Mutating a helical minibinder against a DUF1488 domain protein

Target, a DUF1488 domain-containing protein from Methylobacteriaceae: MSETIQDDFARYTFTVYPPPVPGLPWLSVCIGPDGYVLDSEAFATQAEAMTVTQKAQEVLLASIVRKCRRPADALMH

Starting binder, 92 residues: MKKLIKKIEELYEFLVTLAPYIDKLPPKNKVKDEFIDLIIRFPALQKIFNRYKSGGITKEQLEFIYEYLEVLDEMAEKLIKKIEKAIKKLLQ

Modelled complex:
């Protein structure tokens, strides 16, 4: 259960990309298990991008944990 | 706006066709890192553009998208030249 949750979460990559030139935004990027970008968002500062990236990781982890708990509910039948 | 999306899709698809050549380069060649950094930004920017459209895109957001695309195009041109050099050395 805990090891399965960590395995599922580890398949996602969260990265913050700096601006390619001054004046462009920082990018928060989530890459899925298949290697494709699932979501991205632009921010004026590194701090904003890092904060939102951390929040996205927390949301994903909660979603994975919630998914794993449903099989236990089904077994109670 | 459709012309812009089409140009980005075509450039991305072309860069993807270079992946087999990138794979043949030595493991520590910096061109590999540059390729990954560049190629990921295309679908990332696509996701951002779609988010802007769903919220009613502003002139500022549209100008940002165009400016970012112009920079990606310039980076791609420079990288393609680096790839050509690296492959040429590999074939010697």
């Amino acid at each position: 259960m805990s090891e399965t949750i960590q395995d599922d979460f580890a398949r996602y990559t969260f990265t913050v990309y700096p601006p390619p030139v001054p004046g462009l935004p920082w990018l928060s990027v989530c890459i899925g298990p298949d290697g494709y970008v699932l979501d991205s968002e632009a921010f004026a500062t590194q701090a904003e991008a890092m904060t939102v990236t951390q929040k996205a990781q927390e949301v994903l982890l909660a979603s994975i944990v919630r998914k794993c708990r449903r099989p236990a509910d089904a077994l109670m039948h | 706006m459709k012309k812009l999306i089409k140009k980005i899709e075509e450039l991305y698809e072309f860069l993807v066709t270079l992946a087999p050549y990138i794979d043949k380069l030595p493991p520590k060649n910096k061109v590999k890192d540059e390729f990954i950094d560049l190629i990921i930004r295309f679908p990332a920017l696509q996701k951002i553009f779609n988010r802007y459209k769903s919220g009613g895109i502003t002139k500022e957001q549209l100008e940002f998208i165009y400016e970012y695309l112009e920079v990606l195009d310039e980076m791609a041109e420079k990288l393609i030249k680096k790839i050509e050099k690296a492959i040429k050395k590999l074939l010697q």

The site on the target combined a hydrophobic strand surface (Tyr17, Leu27, Val29, Ile31) with nonpolar loop residues (Pro20, Val21, Leu24, Pro25, Val37) and a polar stretch, Asp39 to Glu41. Binder helix 2 lay against the strands and Val37, and helix 3 against the proline-rich loop. All structures and binding effects here were model predictions, and experiments might show otherwise. Each round mutated the reference, the best binder so far.

Round 1. In binder helix 2, Arg41 went to Ile and Ile48 to Tyr. Arg41 had packed on target Tyr17 and hydrogen-bonded to the Pro18 backbone, while Ile48 lay against target Ser40, Glu41 and Ala42. The pair was expected to weaken the complex greatly and was dropped. No reliable pose emerged. Isoleucine cannot make arginine's side-chain hydrogen bond, and tyrosine may have been too bulky.

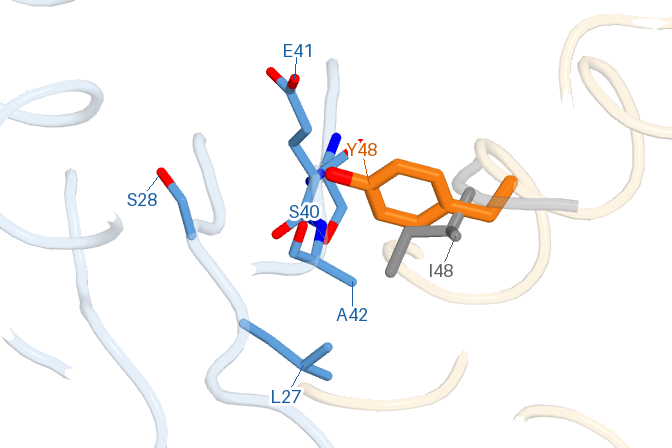
Ile48 to Tyr, overlaid on the earlier pose near target Leu27, Ser40, Glu41 and Ala42, with the old side chain gray, the new one orange and target residues blue. Dashes in these pictures mark polar contacts in a single prediction; the description keeps to bonds found in a majority of the models.

Round 2. Asp23 in helix 1, which had no steady target contact, went to Met, and Ile40 in helix 2, which packed on target Tyr17 and Ile31, went to Ala. With these, the binder was predicted to bind about as before, and the reference stayed. The pose shifted: Met23 reached target Gly35, and Ala40 sat on Val29 and Val37, its backbone hydrogen-bonding to target Ser40. Binder Asp33 and Ile36 replaced Arg41 on Tyr17, so gains and losses apparently balanced.

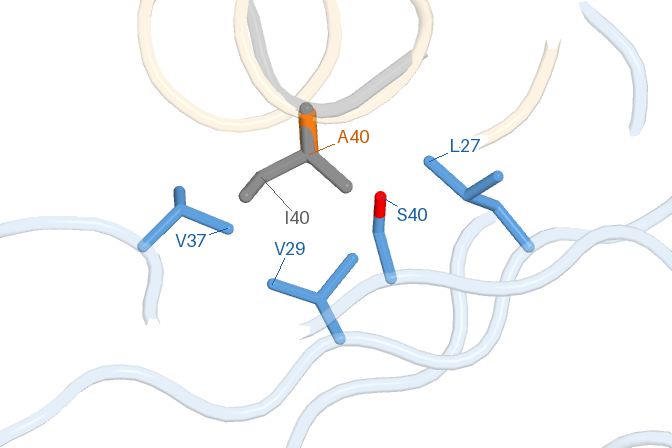
Ile40 to Ala, with the old binder overlaid on the new pose, near target Leu27, Val29, Val37 and Ser40.

Round 3. Ile48 went to Thr and Arg51 to Gln, both in helix 2. Ile48 had covered target Ser40 to Ala42, and Arg51 had made a salt bridge with Asp39 and a hydrogen bond to the Ser40 backbone. With both applied, predicted binding was reduced, and neither was kept. Thr48 hydrogen-bonded to target Ser40 and Gln51 to Asp39, but these neutral bonds probably did not repay the lost packing and charge pairing.

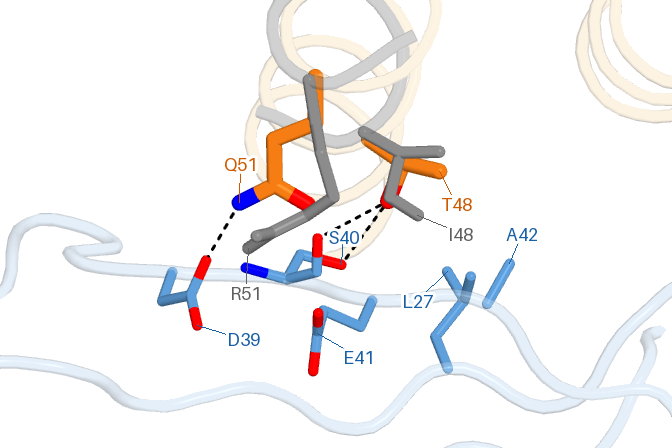
Ile48 to Thr and Arg51 to Gln, beside target Asp39, Ser40, Glu41 and Ala42.

Round 4. Pro43, which packed on target Val37 from helix 2, went to Val. This binder fell far short of the reference in predicted binding and was set aside. It had no dependable pose. Valine is a reasonable partner for another valine, so contact chemistry offered no explanation.

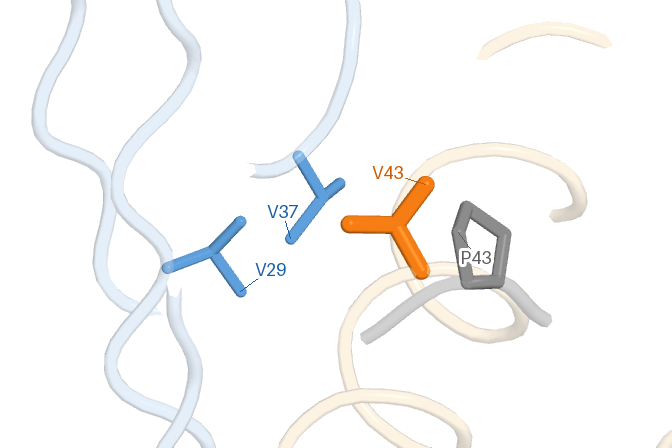
Pro43 to Val, overlaid on the earlier pose near target Val29 and Val37.

Round 5. Ile40, the helix 2 contact with target Tyr17 and Ile31, went to Ala alone. The substitution reduced predicted affinity and was not kept. Ala40 only grazed target Val37, although the backbone of binder Ala44 gained a hydrogen bond to Ser40. Without the shift of round 2, the smaller side chain likely left hydrophobic surface uncovered.

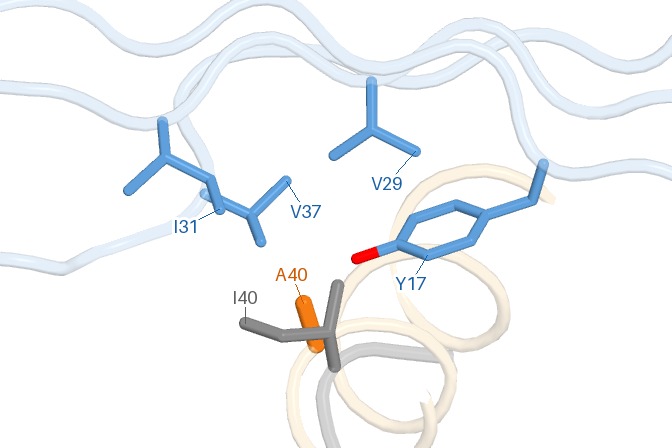
Ile40 to Ala, near target Tyr17, Val29, Ile31 and Val37.

Round 6. Ile48 went to Val in helix 2, and Phe64 to Leu, Glu67 to Val and Met75 to Phe in helix 3. On the target, Ile48 had touched Ser40 to Ala42, Phe64 Pro25 and Ala42, Glu67 Leu24, and Met75 Pro20. The mutations severely compromised predicted affinity and were dropped. The binder could not be placed with confidence. Reshaping so many contacts may have spoiled the fit, but no single mutation could be blamed.

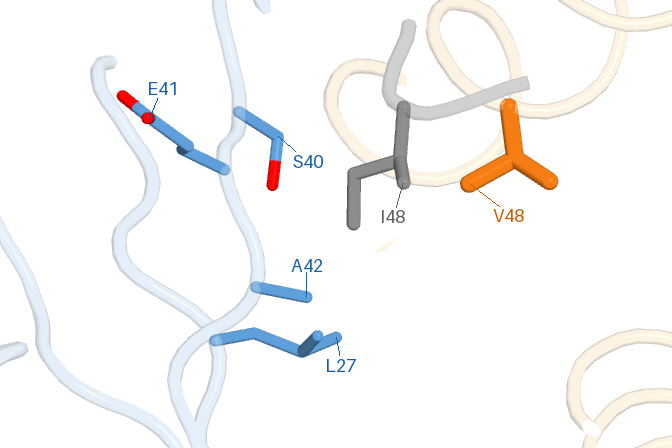
Ile48 to Val, overlaid on the earlier pose near target Leu27, Ser40, Glu41 and Ala42.

Round 7. Asp37 in helix 2, which just brushed target Tyr17, went to Asn. This was expected to weaken the complex, and the reference stood. Asn37 touched Tyr17 equally lightly, while binder Lys47 lost target Leu38 and Glu67 lost Leu24. Why removing the charge had these distant effects was unclear.

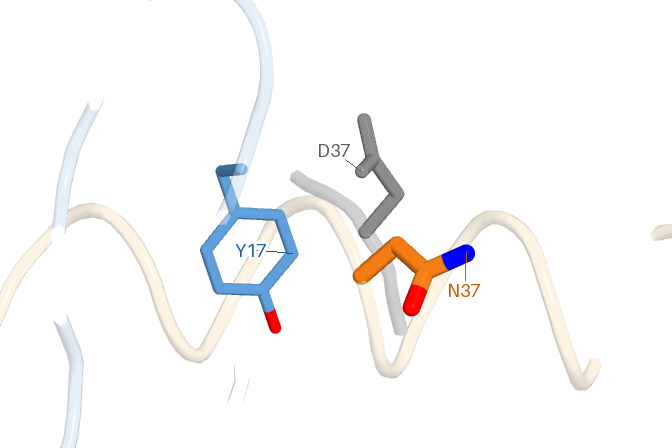
Asp37 to Asn, beside target Tyr17.

Round 8. Ile40 went to Trp and Arg41 to Val. Both had packed on target Tyr17, with Ile40 also reaching Ile31 and Arg41 bonding to the Pro18 backbone. With these, the binder was predicted to bind far less avidly, and both were discarded. No credible pose was found. Tryptophan may have held helix 2 off the strands, and valine could not replace arginine's hydrogen bond.

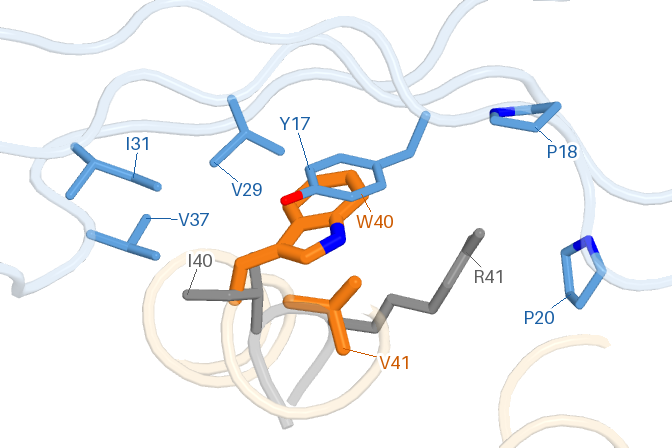
Ile40 to Trp and Arg41 to Val, overlaid on the earlier pose near target Tyr17, Pro18, Val29 and Ile31.

Round 9. Arg41, the partner of target Tyr17 and Pro18, went to Asn alone. With this applied, predicted binding was sharply reduced, and the reference was unchanged. The pose was again uncertain. Together with rounds 1 and 8, this suggested that the starting arrangement relied on arginine's long reach.

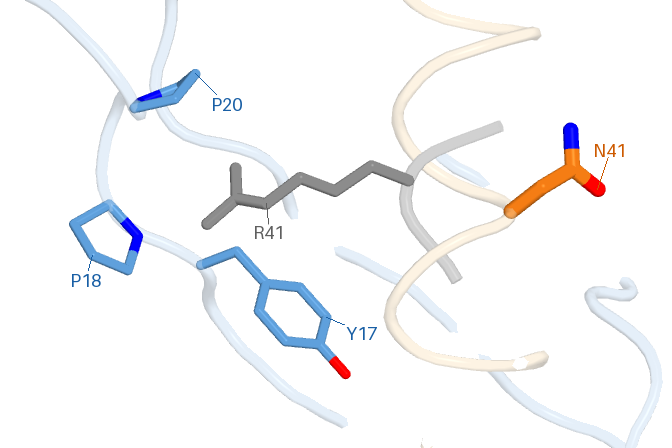
Arg41 to Asn, near target Tyr17, Pro18 and Pro20.

Round 10. Pro43 went to Val in helix 2 and Glu67 to Met in helix 3. They had packed on target Val37 and Leu24, respectively. This binder outperformed the reference in predicted binding and replaced it. Val43 kept the Val37 contact, Met67 lightly touched Leu24, and the Ala44 backbone bonded to target Ser40, while Met75 left Pro20. Since Val43 alone had fared badly, Met67 made the difference in this pairing, perhaps by removing a charge beside the nonpolar loop.

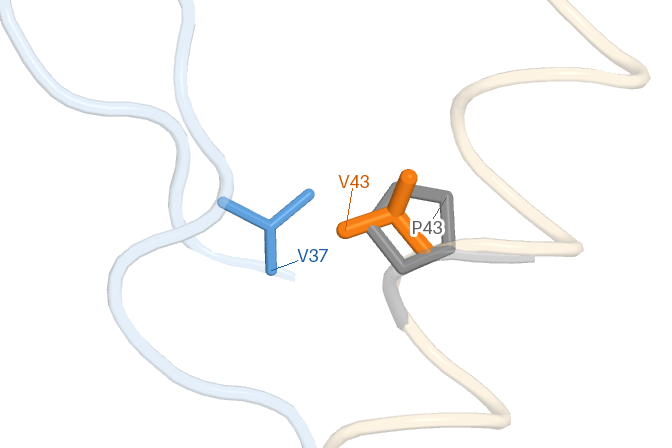
Pro43 to Val, beside target Val37.

Round 11. Along helix 2, Ile36 went to His, Asp37 to Asn, Ile40 to Ala and Val43 to Leu. Ile36 had no steady contact, Asp37 now packed on target Tyr17, Ile40 on Tyr17 and Ile31, and Val43 on Val37. The substitutions enhanced predicted affinity, and all were carried forward. The pose shifted. His36 packed on target Ile31 and hydrogen-bonded to the Gly35 backbone, while Ala40 lay on Tyr17 and Val29 with a backbone bond to Ser40. Asn37 stayed on Tyr17, binder Ile39 joined Leu43 on Val37, and Arg41 moved from Tyr17 toward Pro20 and Pro25. Ala40 and Asn37 had each been unfavorable alone, so the gain seemed cooperative: alanine may have let the helix settle closer while histidine covered Ile31.

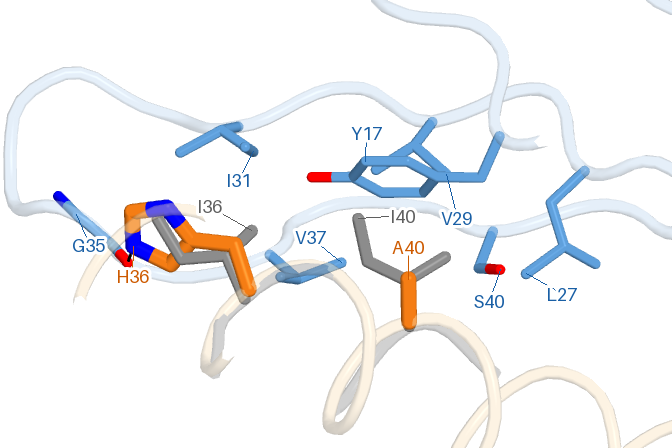
Ile40 to Ala and Ile36 to His, with the old binder overlaid on the new pose, near target Tyr17, Val29, Ile31, Gly35 and Ser40.

Round 12. Ile22 in helix 1, which had no lasting target contact, went to Val. The mutation compromised predicted affinity and was dropped. Val22 made no steady contact either, so the interface did not explain the loss.

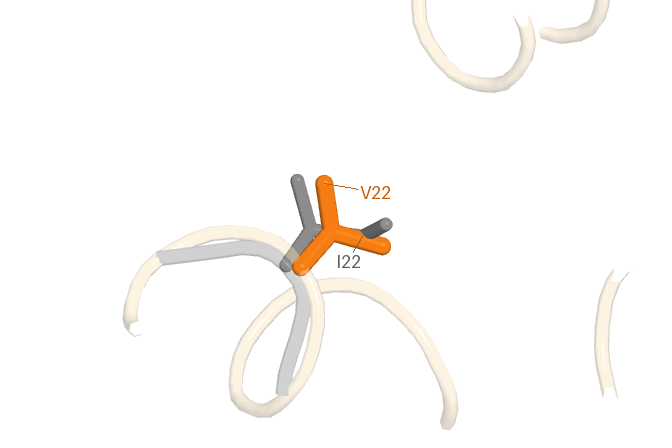
Ile22 to Val, with the old binder overlaid on the new pose and no target residue close enough to draw.

Round 13. Arg41 went to Asn. In the current pose, this arginine had packed on target Pro20 and Leu27 and hydrogen-bonded to the Pro18 and Pro25 backbones. The mutation was expected to strengthen the complex and entered the reference. Asn41 kept only the Leu27 contact, and binder His36 gained target Val37. The reversal from round 9 suggested that the repositioned helix no longer needed arginine as an anchor and fitted better with a shorter side chain.

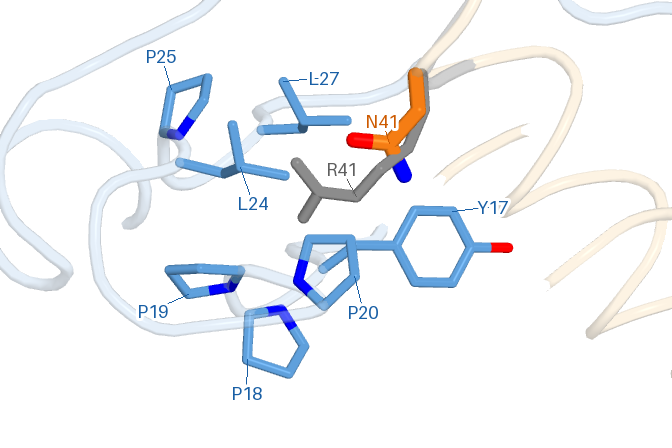
Arg41 to Asn, near target Pro18, Pro20, Pro25 and Leu27.

Round 14. Ala44 in helix 2, in light contact with target Leu27, Ser40 and Ala42, went to Tyr. With it, the binder was predicted to bind much less avidly, so alanine stayed. Tyr44 packed on target Pro25, Leu27 and Ala42, but binder Tyr68 lost Pro25 and Lys47 lost its salt bridge with Glu41. The ring probably crowded out contacts worth more than its own.

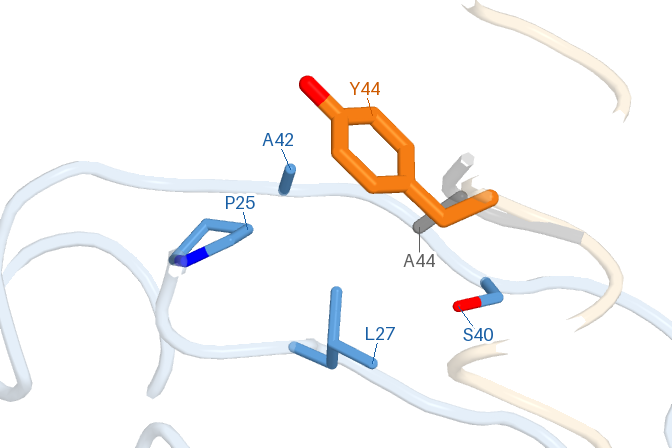
Ala44 to Tyr, among target Pro25, Leu27, Ser40 and Ala42.

Round 15. Asn29 went to Glu in a binder loop, Asn37 to Lys and Ala40 to Val in helix 2, and Tyr68 to Trp in helix 3. Asn29 had no steady contact, Asn37 touched target Tyr17, Ala40 Tyr17, Val29 and Ser40, and Tyr68 Leu24 and Pro25. With these applied, predicted binding was greatly reduced, and none was kept. Lys37 and Trp68 held the same partners, Glu29 found none, and Val40 added target Leu27 and Val37. However, binder His36 and Lys47 lost their hydrogen bonds to the target backbone, and Ile39 left Val37. Valine may have propped up the helix, though its effect was not isolated.

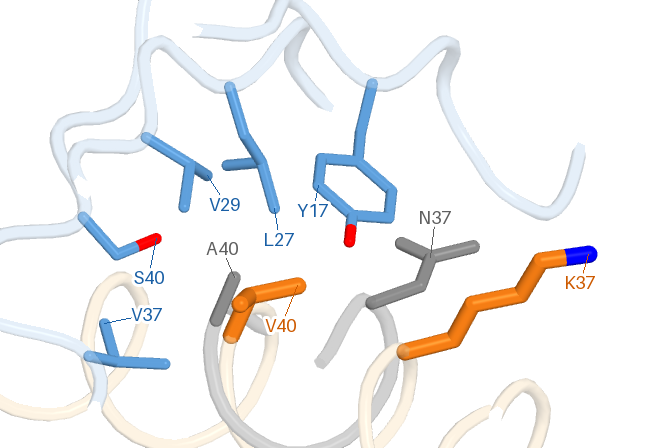
Ala40 to Val and Asn37 to Lys, near target Tyr17, Leu27, Val29 and Val37.

Round 16. Asn41 went to Lys in helix 2, and Met67 to Tyr, Tyr68 to Leu and Met75 to Ile in helix 3. On the target, Asn41 had touched Leu27, Met67 Leu24, Tyr68 Leu24 and Pro25, and Met75 Pro20. This binder badly underperformed the reference in predicted binding and was discarded. No trustworthy pose remained. Losing the aromatic ring at 68, or placing a charge against target Leu27, could have contributed.

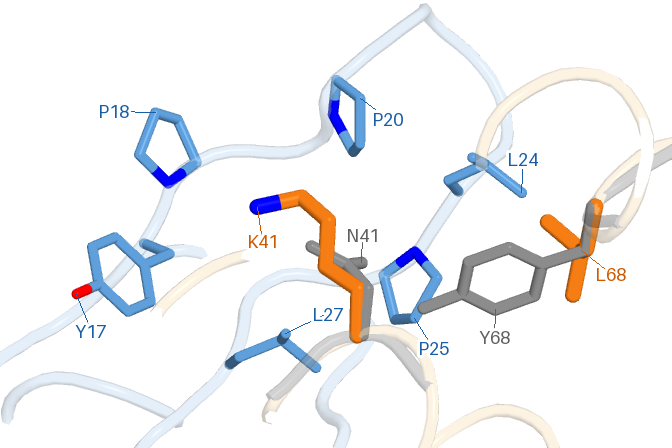
Tyr68 to Leu and Asn41 to Lys, overlaid on the earlier pose near target Pro20, Leu24, Pro25 and Leu27.

Round 17. Ile48 in helix 2, now only skimming target Pro25 and Ala42, went to Leu. Val71 in helix 3, which packed on target Pro20, Val21 and Leu24, went to Ile. The substitutions reduced predicted affinity and were not kept. Leu48 packed on Ala42 and binder Arg51 gained a salt bridge with target Glu41, but Ile71 lost Pro20. Valine may have fitted the loop more closely.

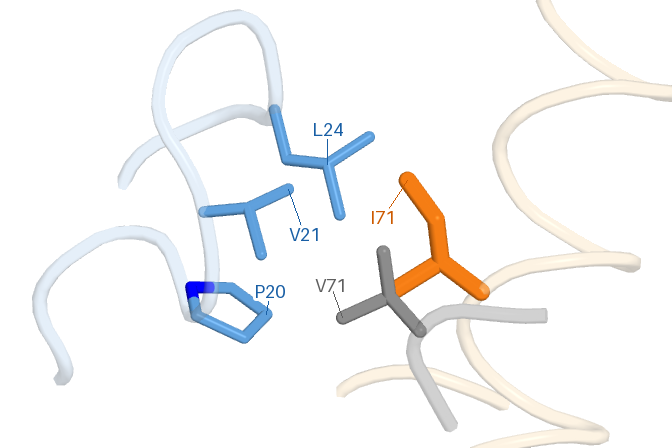
Val71 to Ile, beside target Pro20, Val21 and Leu24.

The best design came from round 13. It carried Ile36 to His, Asp37 to Asn, Ile40 to Ala, Arg41 to Asn, Pro43 to Leu and Glu67 to Met. It had a confidently modelled interface and was predicted to bind far better than the start.

Final binder: MKKLIKKIEELYEFLVTLAPYIDKLPPKNKVKDEFHNLIANFLALQKIFNRYKSGGITKEQLEFIYMYLEVLDEMAEKLIKKIEKAIKKLLQ

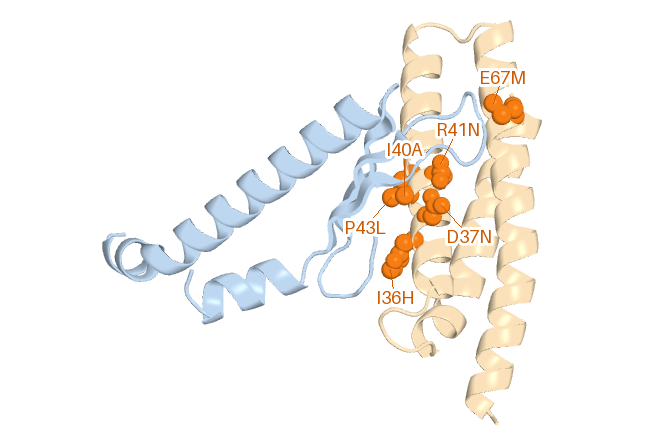
The whole final complex, with the target pale blue, the binder pale orange and side chains that differ from the start as orange spheres.

For this target, the predictions favored a helix lying close to the strands, with small side chains at binder positions 40 and 44. Around them, His36 covered target Ile31 and bonded to Gly35, Asn37 and Asn41 met Tyr17 and Leu27, and aliphatic Ile39 and Leu43 packed on Val37. At the polar edge, the favored design used positively charged Lys47 to pair with target Asp39 and Glu41 and bond to the Ser40 backbone. The target's proline-rich loop took largely nonpolar partners: binder Phe64, Met67, Tyr68, Val71 and Met75.

The predictions disfavored an aromatic ring at 44, and combinations that enlarged Ala40 or replaced several helix 3 contacts at once. They also favored judging each mutation in context, since Ala40, Asn37 and Asn41 each lowered predicted binding alone in the starting binder, yet all belonged to the best design.